The starting design is a 126-residue nanobody (VHH) set against a thioredoxin domain-containing protein from Burkholderiales, possibly a single domain of a larger protein. Residues are numbered sequentially along each chain, not by an antibody scheme.

Target sequence: MLSLCAPLAAALEIVPFSAEALAQAQRADAPIALHFHSKSCGTCRLQAKAFEAMRADTGLALTLLVVDFDEDRETSRAFRVMAPGALIVLRGSVERARLLGVVEPERLRAALRSAL

Starting nanobody: QVQLQESGGGLVMTGGSLRLSCAVSGRNSDRLAVAWFRQAPGKEREFVSGMNRSGDRTYSADSVKDRFTISRDKTKNTVYLQMNSLKPEDTAVYYCAASFLPPFLISVTEEGYAYWGQGTQVTVSS

In silico complex, binder last:
Amino acid sequence: MLSLCAPLAAALEIVPFSAEALAQAQRADAPIALHFHSKSCGTCRLQAKAFEAMRADTGLALTLLVVDFDEDRETSRAFRVMAPGALIVLRGSVERARLLGVVEPERLRAALRSAL
Amino acid sequence: QVQLQESGGGLVMTGGSLRLSCAVSGRNSDRLAVAWFRQAPGKEREFVSGMNRSGDRTYSADSVKDRFTISRDKTKNTVYLQMNSLKPEDTAVYYCAASFLPPFLISVTEEGYAYWGQGTQVTVSS
């Protein structure tokens, strides 16, 4: 009898922010991260490139929600994010990391792993 | 502006207890997420215990979760840290911290908190 293989290790999933996605992660005590991004932000571009490269890391099984810093001031204010280029990493309702303006991939990866 | 002032530190014997207090003042200061951090000599400041804005959830570091309890008296606008079964490794400067965070959120990071007290020394001797 052939069994279906176990689920492949999930990779970093990068999707637009939604309050529903955040709330679902809180209820499930699941790892999730917020990237506060502005299209005029050079730091944000470097960070986004690093996150895209991290999709290849099968050990980073969490969702990264991209918050539009230019259009969603309500979410930025709620999390006390005063500038784009912030990464906030959560496990459920517990904030595990908060990086401001960090572009080094190793530091970004370590922050994401703190929720796993 | 929000201001925080710790008190209640001191010298205590191993196995003893202390209760730290943090007086909180300022606009909307009753609506803050609050936490205690500590810094031992030669170490980075570390999270100890936190409480969300609504006060219905707490989270404590594994090293203290069976011994330390955070609480808040909203009528006195004071945050407490009850420390029982104290050990020499609990020796540190203890800081009260606070921030306007989403109601559900407790941060274990220094960066999650905008307002900080001056710290109070706790020394646990043999």

The nanobody engages mainly through CDR3, where Ile106 and Val108 form backbone hydrogen bonds with the target's Ser93 and Glu95, along a loop and the strand that follows it. Nearby, Pro102, Phe104 and Leu105 rest against a surface that includes the target's helical Gln26, Ala78 and Phe79. The nanobody's Ser99 and Gly112 hydrogen-bond to Arg80 in a target loop, while Arg57 and Tyr59 of CDR2 meet the target's Ser93 and Val94. All structures and binding changes described here are computational predictions, not experimental observations. Each mutant is built on, and compared with, the best design so far, and every substitution lies in the nanobody's CDR3.

The Ala114Trp mutant has lower predicted affinity. Alanine only grazes the target's Arg80, whereas tryptophan lies against Arg80 and Met82. However, the nanobody's Ser99 and Arg57 lose their hydrogen bonds to Arg80 and Ser93, which suggests that the bulky ring disrupts more than it adds.

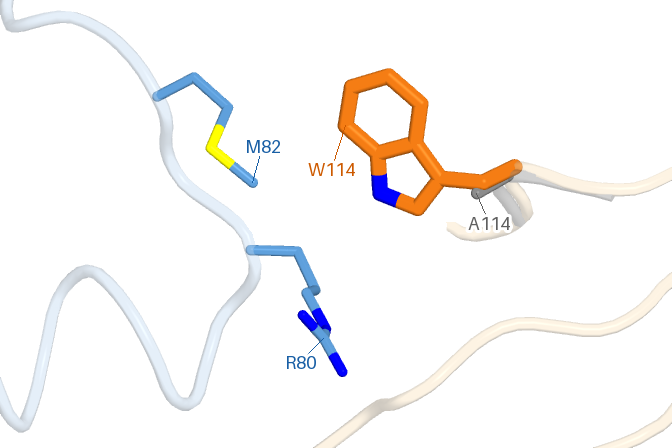
Ala114Trp beside Arg80 and Met82, with the old side chain gray, the new one orange and target residues blue. Dashes in these pictures mark polar contacts in a single prediction; the discussion ignores those that don't recur across predictions.

Ser99Gly is predicted to destabilize the complex strongly. Glycine has no hydroxyl to bond with the target's Arg80 and makes no lasting contact. The nanobody's Arg57 also releases Ser93, and its Thr109 leaves Arg96, so the serine may help position the loop.

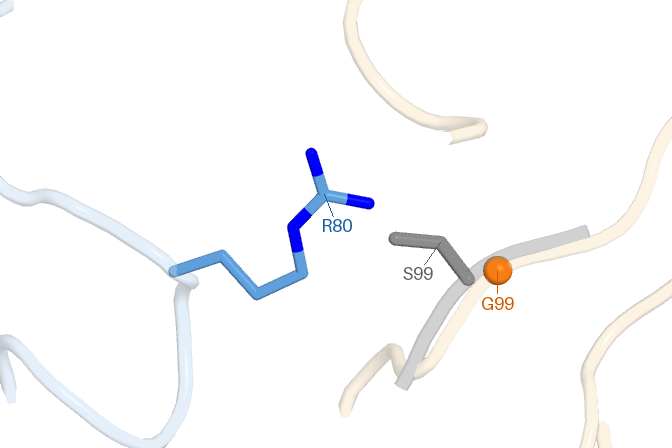
Ser99Gly with the target's Arg80.

With Thr109Val, predicted affinity is higher. Threonine hydrogen-bonds to the target's Glu95 and touches Arg96 and Ala97, while valine retains only the Ala97 contact. The two side chains are similar in shape, so a plausible explanation is that a methyl group is cheaper than a hydroxyl to remove from water here. Val109 is carried forward.

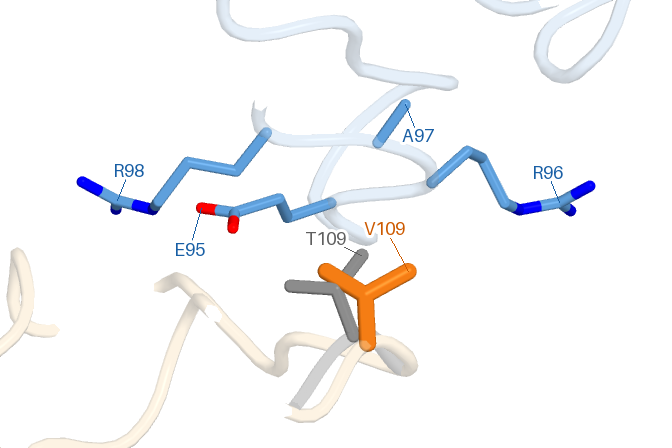
Thr109Val alongside the target's Glu95, Arg96, Ala97 and Arg98.

Leu105Pro gives a much lower predicted affinity. Leucine nestles against the target's Phe79, Ser93, Val94 and Glu95, but the proline mutant cannot be placed reliably on the target. Proline may both shorten this hydrophobic contact and constrain the backbone just before the strand pairing.

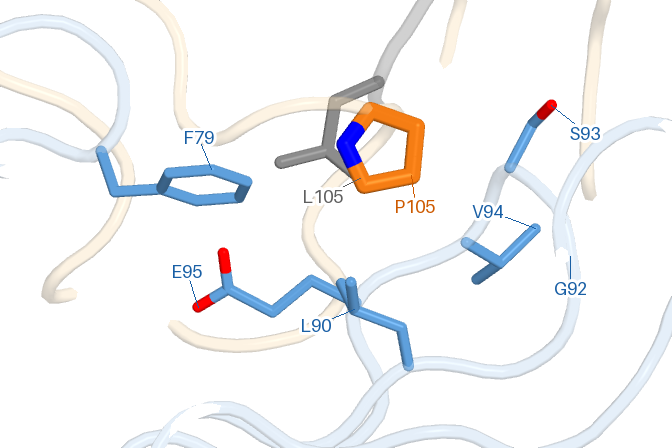
Leu105Pro with the target's Phe79, Leu90 and Gly92 to Glu95.

For Ser99Leu, predicted affinity is far lower. Leucine cannot replace the hydrogen bond to the target's Arg80 and finds no stable partner. The nanobody's Phe104, Leu105 and Glu111 also lose contact with Ser93, Glu95 and Arg98, respectively. Together with the glycine mutant, this points to a need for a polar group.

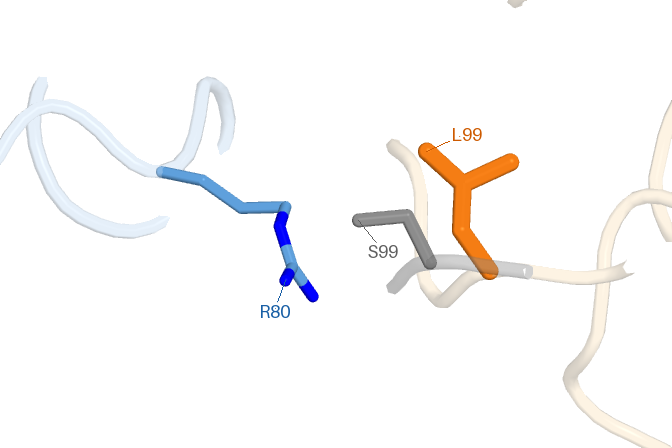
Ser99Leu with the target's Arg80.

Val109Ala is predicted to destabilize the complex. Alanine still touches the target's Ala97, and the nanobody's Tyr59 gains a hydrogen bond to Arg96. The smaller side chain presumably buries less nonpolar surface than valine does.

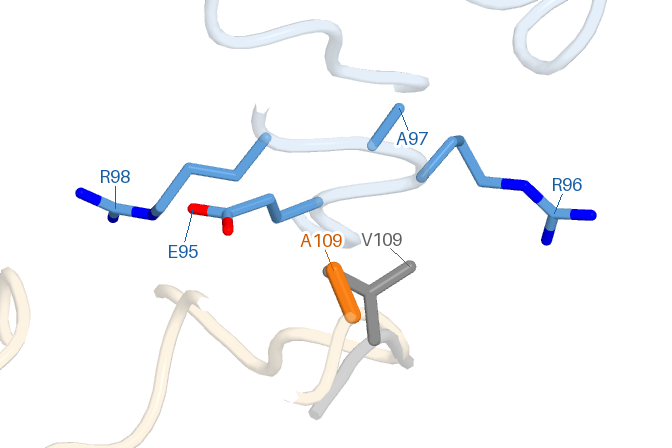
Val109Ala alongside the target's Glu95 to Arg98.

Phe104Tyr lowers predicted affinity. Both rings lie against the target's Gln26 and Ser93, so the contacts do not explain the difference. The added hydroxyl may be partly buried without a suitable partner.

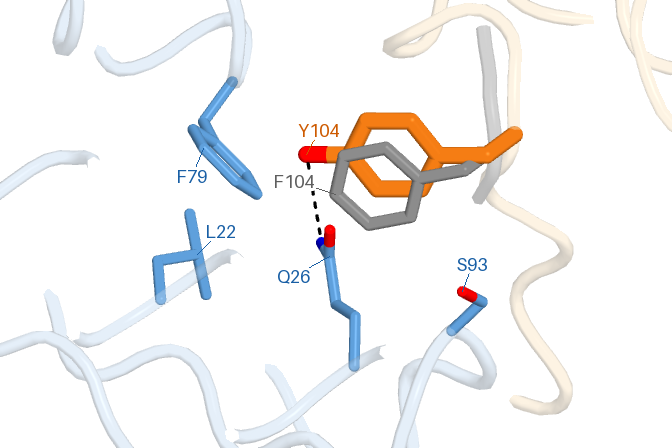
Phe104Tyr near the target's Leu22, Gln26, Phe79 and Ser93.

With Phe104Gly, the predicted affinity is lower. Removing the ring gives up the target's Gln26 and leaves only a glancing contact with Ser93. The nanobody's Leu105 and Val109 also come away from Glu95 and Ala97, suggesting that the ring helps seat the rest of the loop.

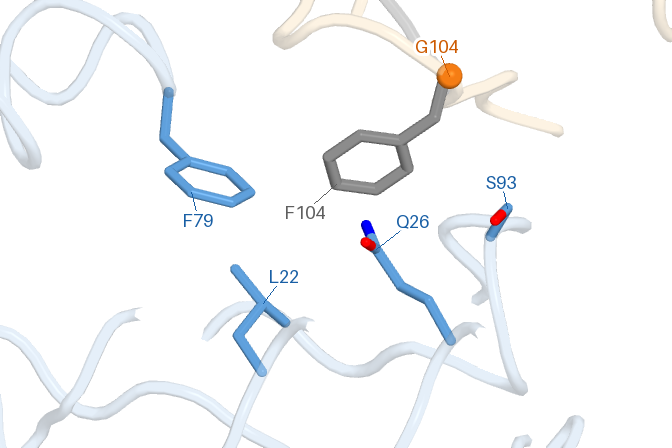
Phe104Gly near the target's Leu22, Gln26, Phe79 and Ser93.

Leu101Phe is predicted to destabilize the complex. Leucine merely brushes the target's Ala78, Arg80 and Arg98. Phenylalanine presses more firmly on Arg80, but the nanobody's Leu105 loses Glu95 and its Glu111 loses Arg98, perhaps because the loop shifts to accommodate the ring.

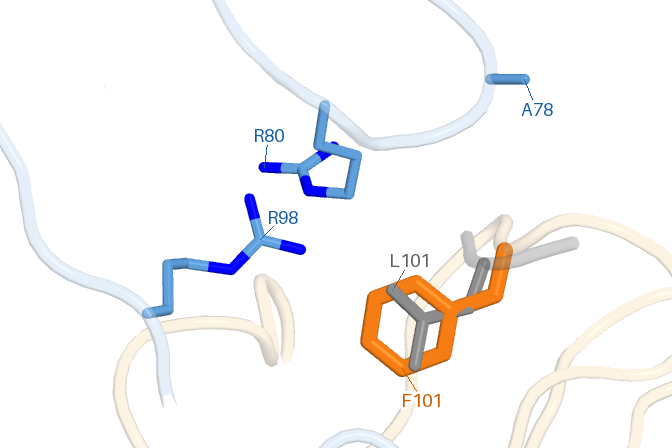
Leu101Phe among the target's Ala78, Arg80 and Arg98.

The Ser107Thr mutant has a far lower predicted affinity. Threonine, like serine, hydrogen-bonds to and rests on the target's Glu95, yet the nanobody's Leu105 and Glu111 lose their contacts with Glu95 and Arg98. The extra methyl may crowd the paired segment, although the contacts hardly account for so large an effect.

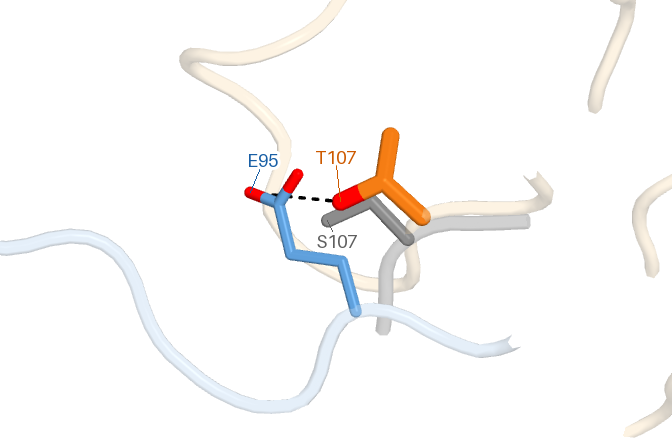
Ser107Thr with the target's Glu95.

Ser99Asp lowers predicted affinity. Aspartate lies against the target's Arg80 and replaces serine's hydrogen bond with a salt bridge. Its loss is less severe than those of glycine and leucine, consistent with a preference for polarity, but the charge pairing may not repay the cost of desolvating a carboxylate.

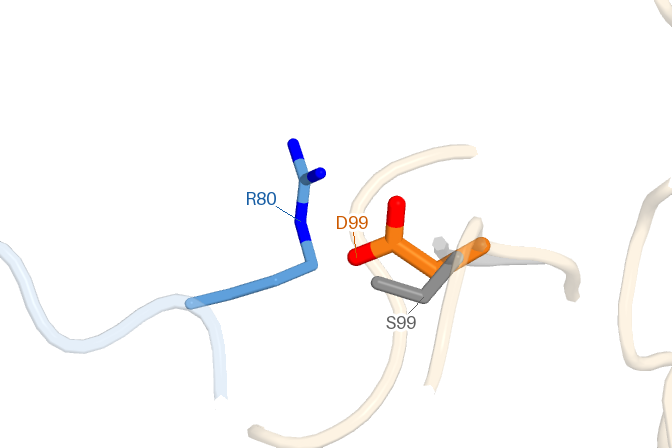
Ser99Asp with the target's Arg80.

Val108Tyr is predicted to destabilize the complex greatly. Valine pairs through its backbone with the target's Glu95 and leans on Arg96, whereas the tyrosine mutant yields no dependable binding pose. A long aromatic side chain may not fit while the backbones remain paired.

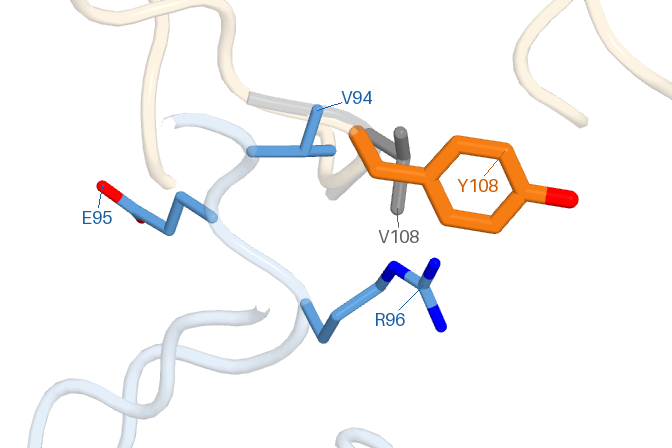
Val108Tyr beside the target's Val94, Glu95 and Arg96.

For Val108Ile, predicted affinity is higher. Isoleucine preserves the backbone bonding to the target's Glu95 and the contact with Arg96, and the nanobody's Tyr59 gains a hydrogen bond to Arg96. Isoleucine shares valine's strand-favoring β-branch, and its extra carbon may cover more of the arginine's aliphatic stem. Ile108 joins Val109 in the best design so far.

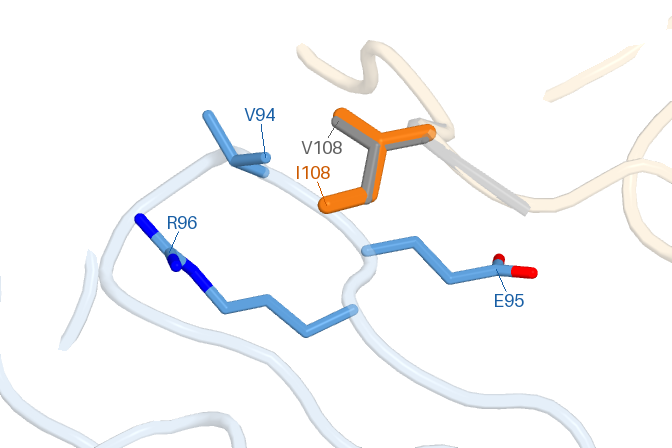
Val108Ile beside the target's Val94, Glu95 and Arg96.

Leu101Phe, now made in the Ile108 background, lowers predicted affinity. Here the ring, like leucine, only skims the target's Ala78, Arg80 and Arg98. The nanobody's Tyr59 loses its bond to Arg96 and its Glu111 again leaves Arg98, suggesting an indirect cost.

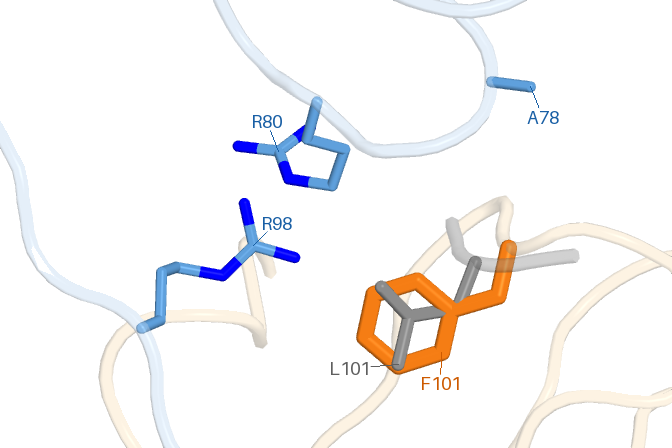
Leu101Phe in the Ile108 background, among the target's Ala78, Arg80 and Arg98.

Leu101His is predicted to destabilize the complex. Of leucine's light contacts, histidine keeps only that with the target's Ala78, and the bond between the nanobody's Tyr59 and Arg96 disappears. Leucine may support the loop's shape better than either ring.

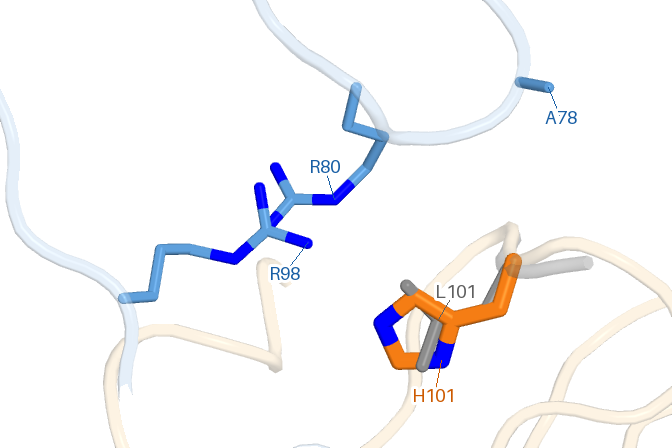
Leu101His among the target's Ala78, Arg80 and Arg98.

Phe104Trp is predicted to stabilize the complex. Tryptophan keeps phenylalanine's contacts with the target's Gln26 and Ser93 and extends to Leu22, Phe79 and Leu90. Covering this hydrophobic patch between helices and strand probably outweighs the loss of the hydrogen bond from the nanobody's Tyr59 to Arg96. Trp104 is retained.

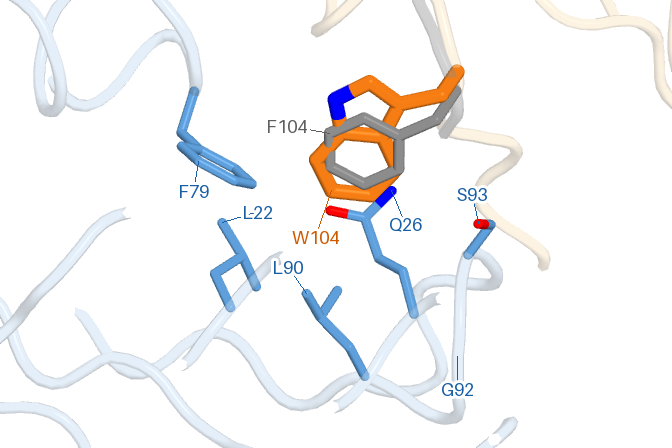
Phe104Trp with the target's Leu22, Gln26, Phe79, Leu90, Gly92 and Ser93.

The best design overall is Phe104Trp/Val108Ile/Thr109Val. Its interface is modelled with confidence, and its predicted affinity is far higher than that of the starting nanobody.

Final sequence: QVQLQESGGGLVMTGGSLRLSCAVSGRNSDRLAVAWFRQAPGKEREFVSGMNRSGDRTYSADSVKDRFTISRDKTKNTVYLQMNSLKPEDTAVYYCAASFLPPWLISIVEEGYAYWGQGTQVTVSS

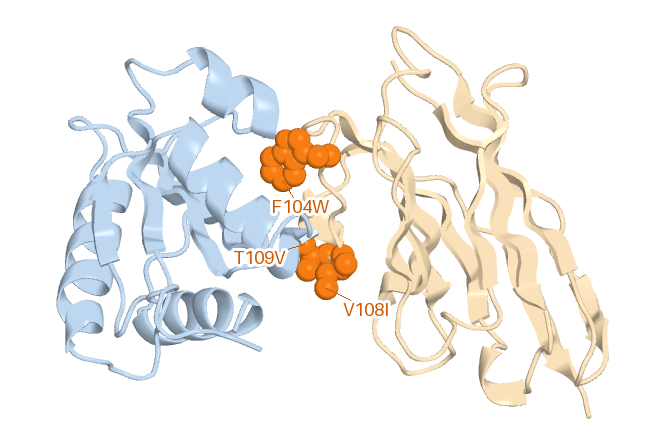
The final complex, with the target pale blue, the nanobody pale orange and the substituted side chains as orange spheres.

For this target, the predictions favor a loop whose backbone pairs with Ser93 and Glu95 through binder positions 106 and 108, flanked by well-fitted nonpolar side chains. Tryptophan at 104 reaches the patch formed by the target's Leu22, Phe79 and Leu90, with leucine at 105 beside it. Branched aliphatic residues suit the strand, with isoleucine at 108 against Arg96 and valine at 109 against Ala97. The target's Arg80 is best met by a small, neutral hydrogen-bonding serine at 99, and serine is also preferred to threonine at 107.

The predictions disfavor rings at binder positions 101, 108 and 114, proline at 105, tyrosine or glycine at 104, alanine at 109, and glycine, leucine or aspartate at 99. An added hydrogen bond or salt bridge does not by itself raise predicted affinity, and the favored substitutions all add nonpolar surface while leaving the backbone pairing intact.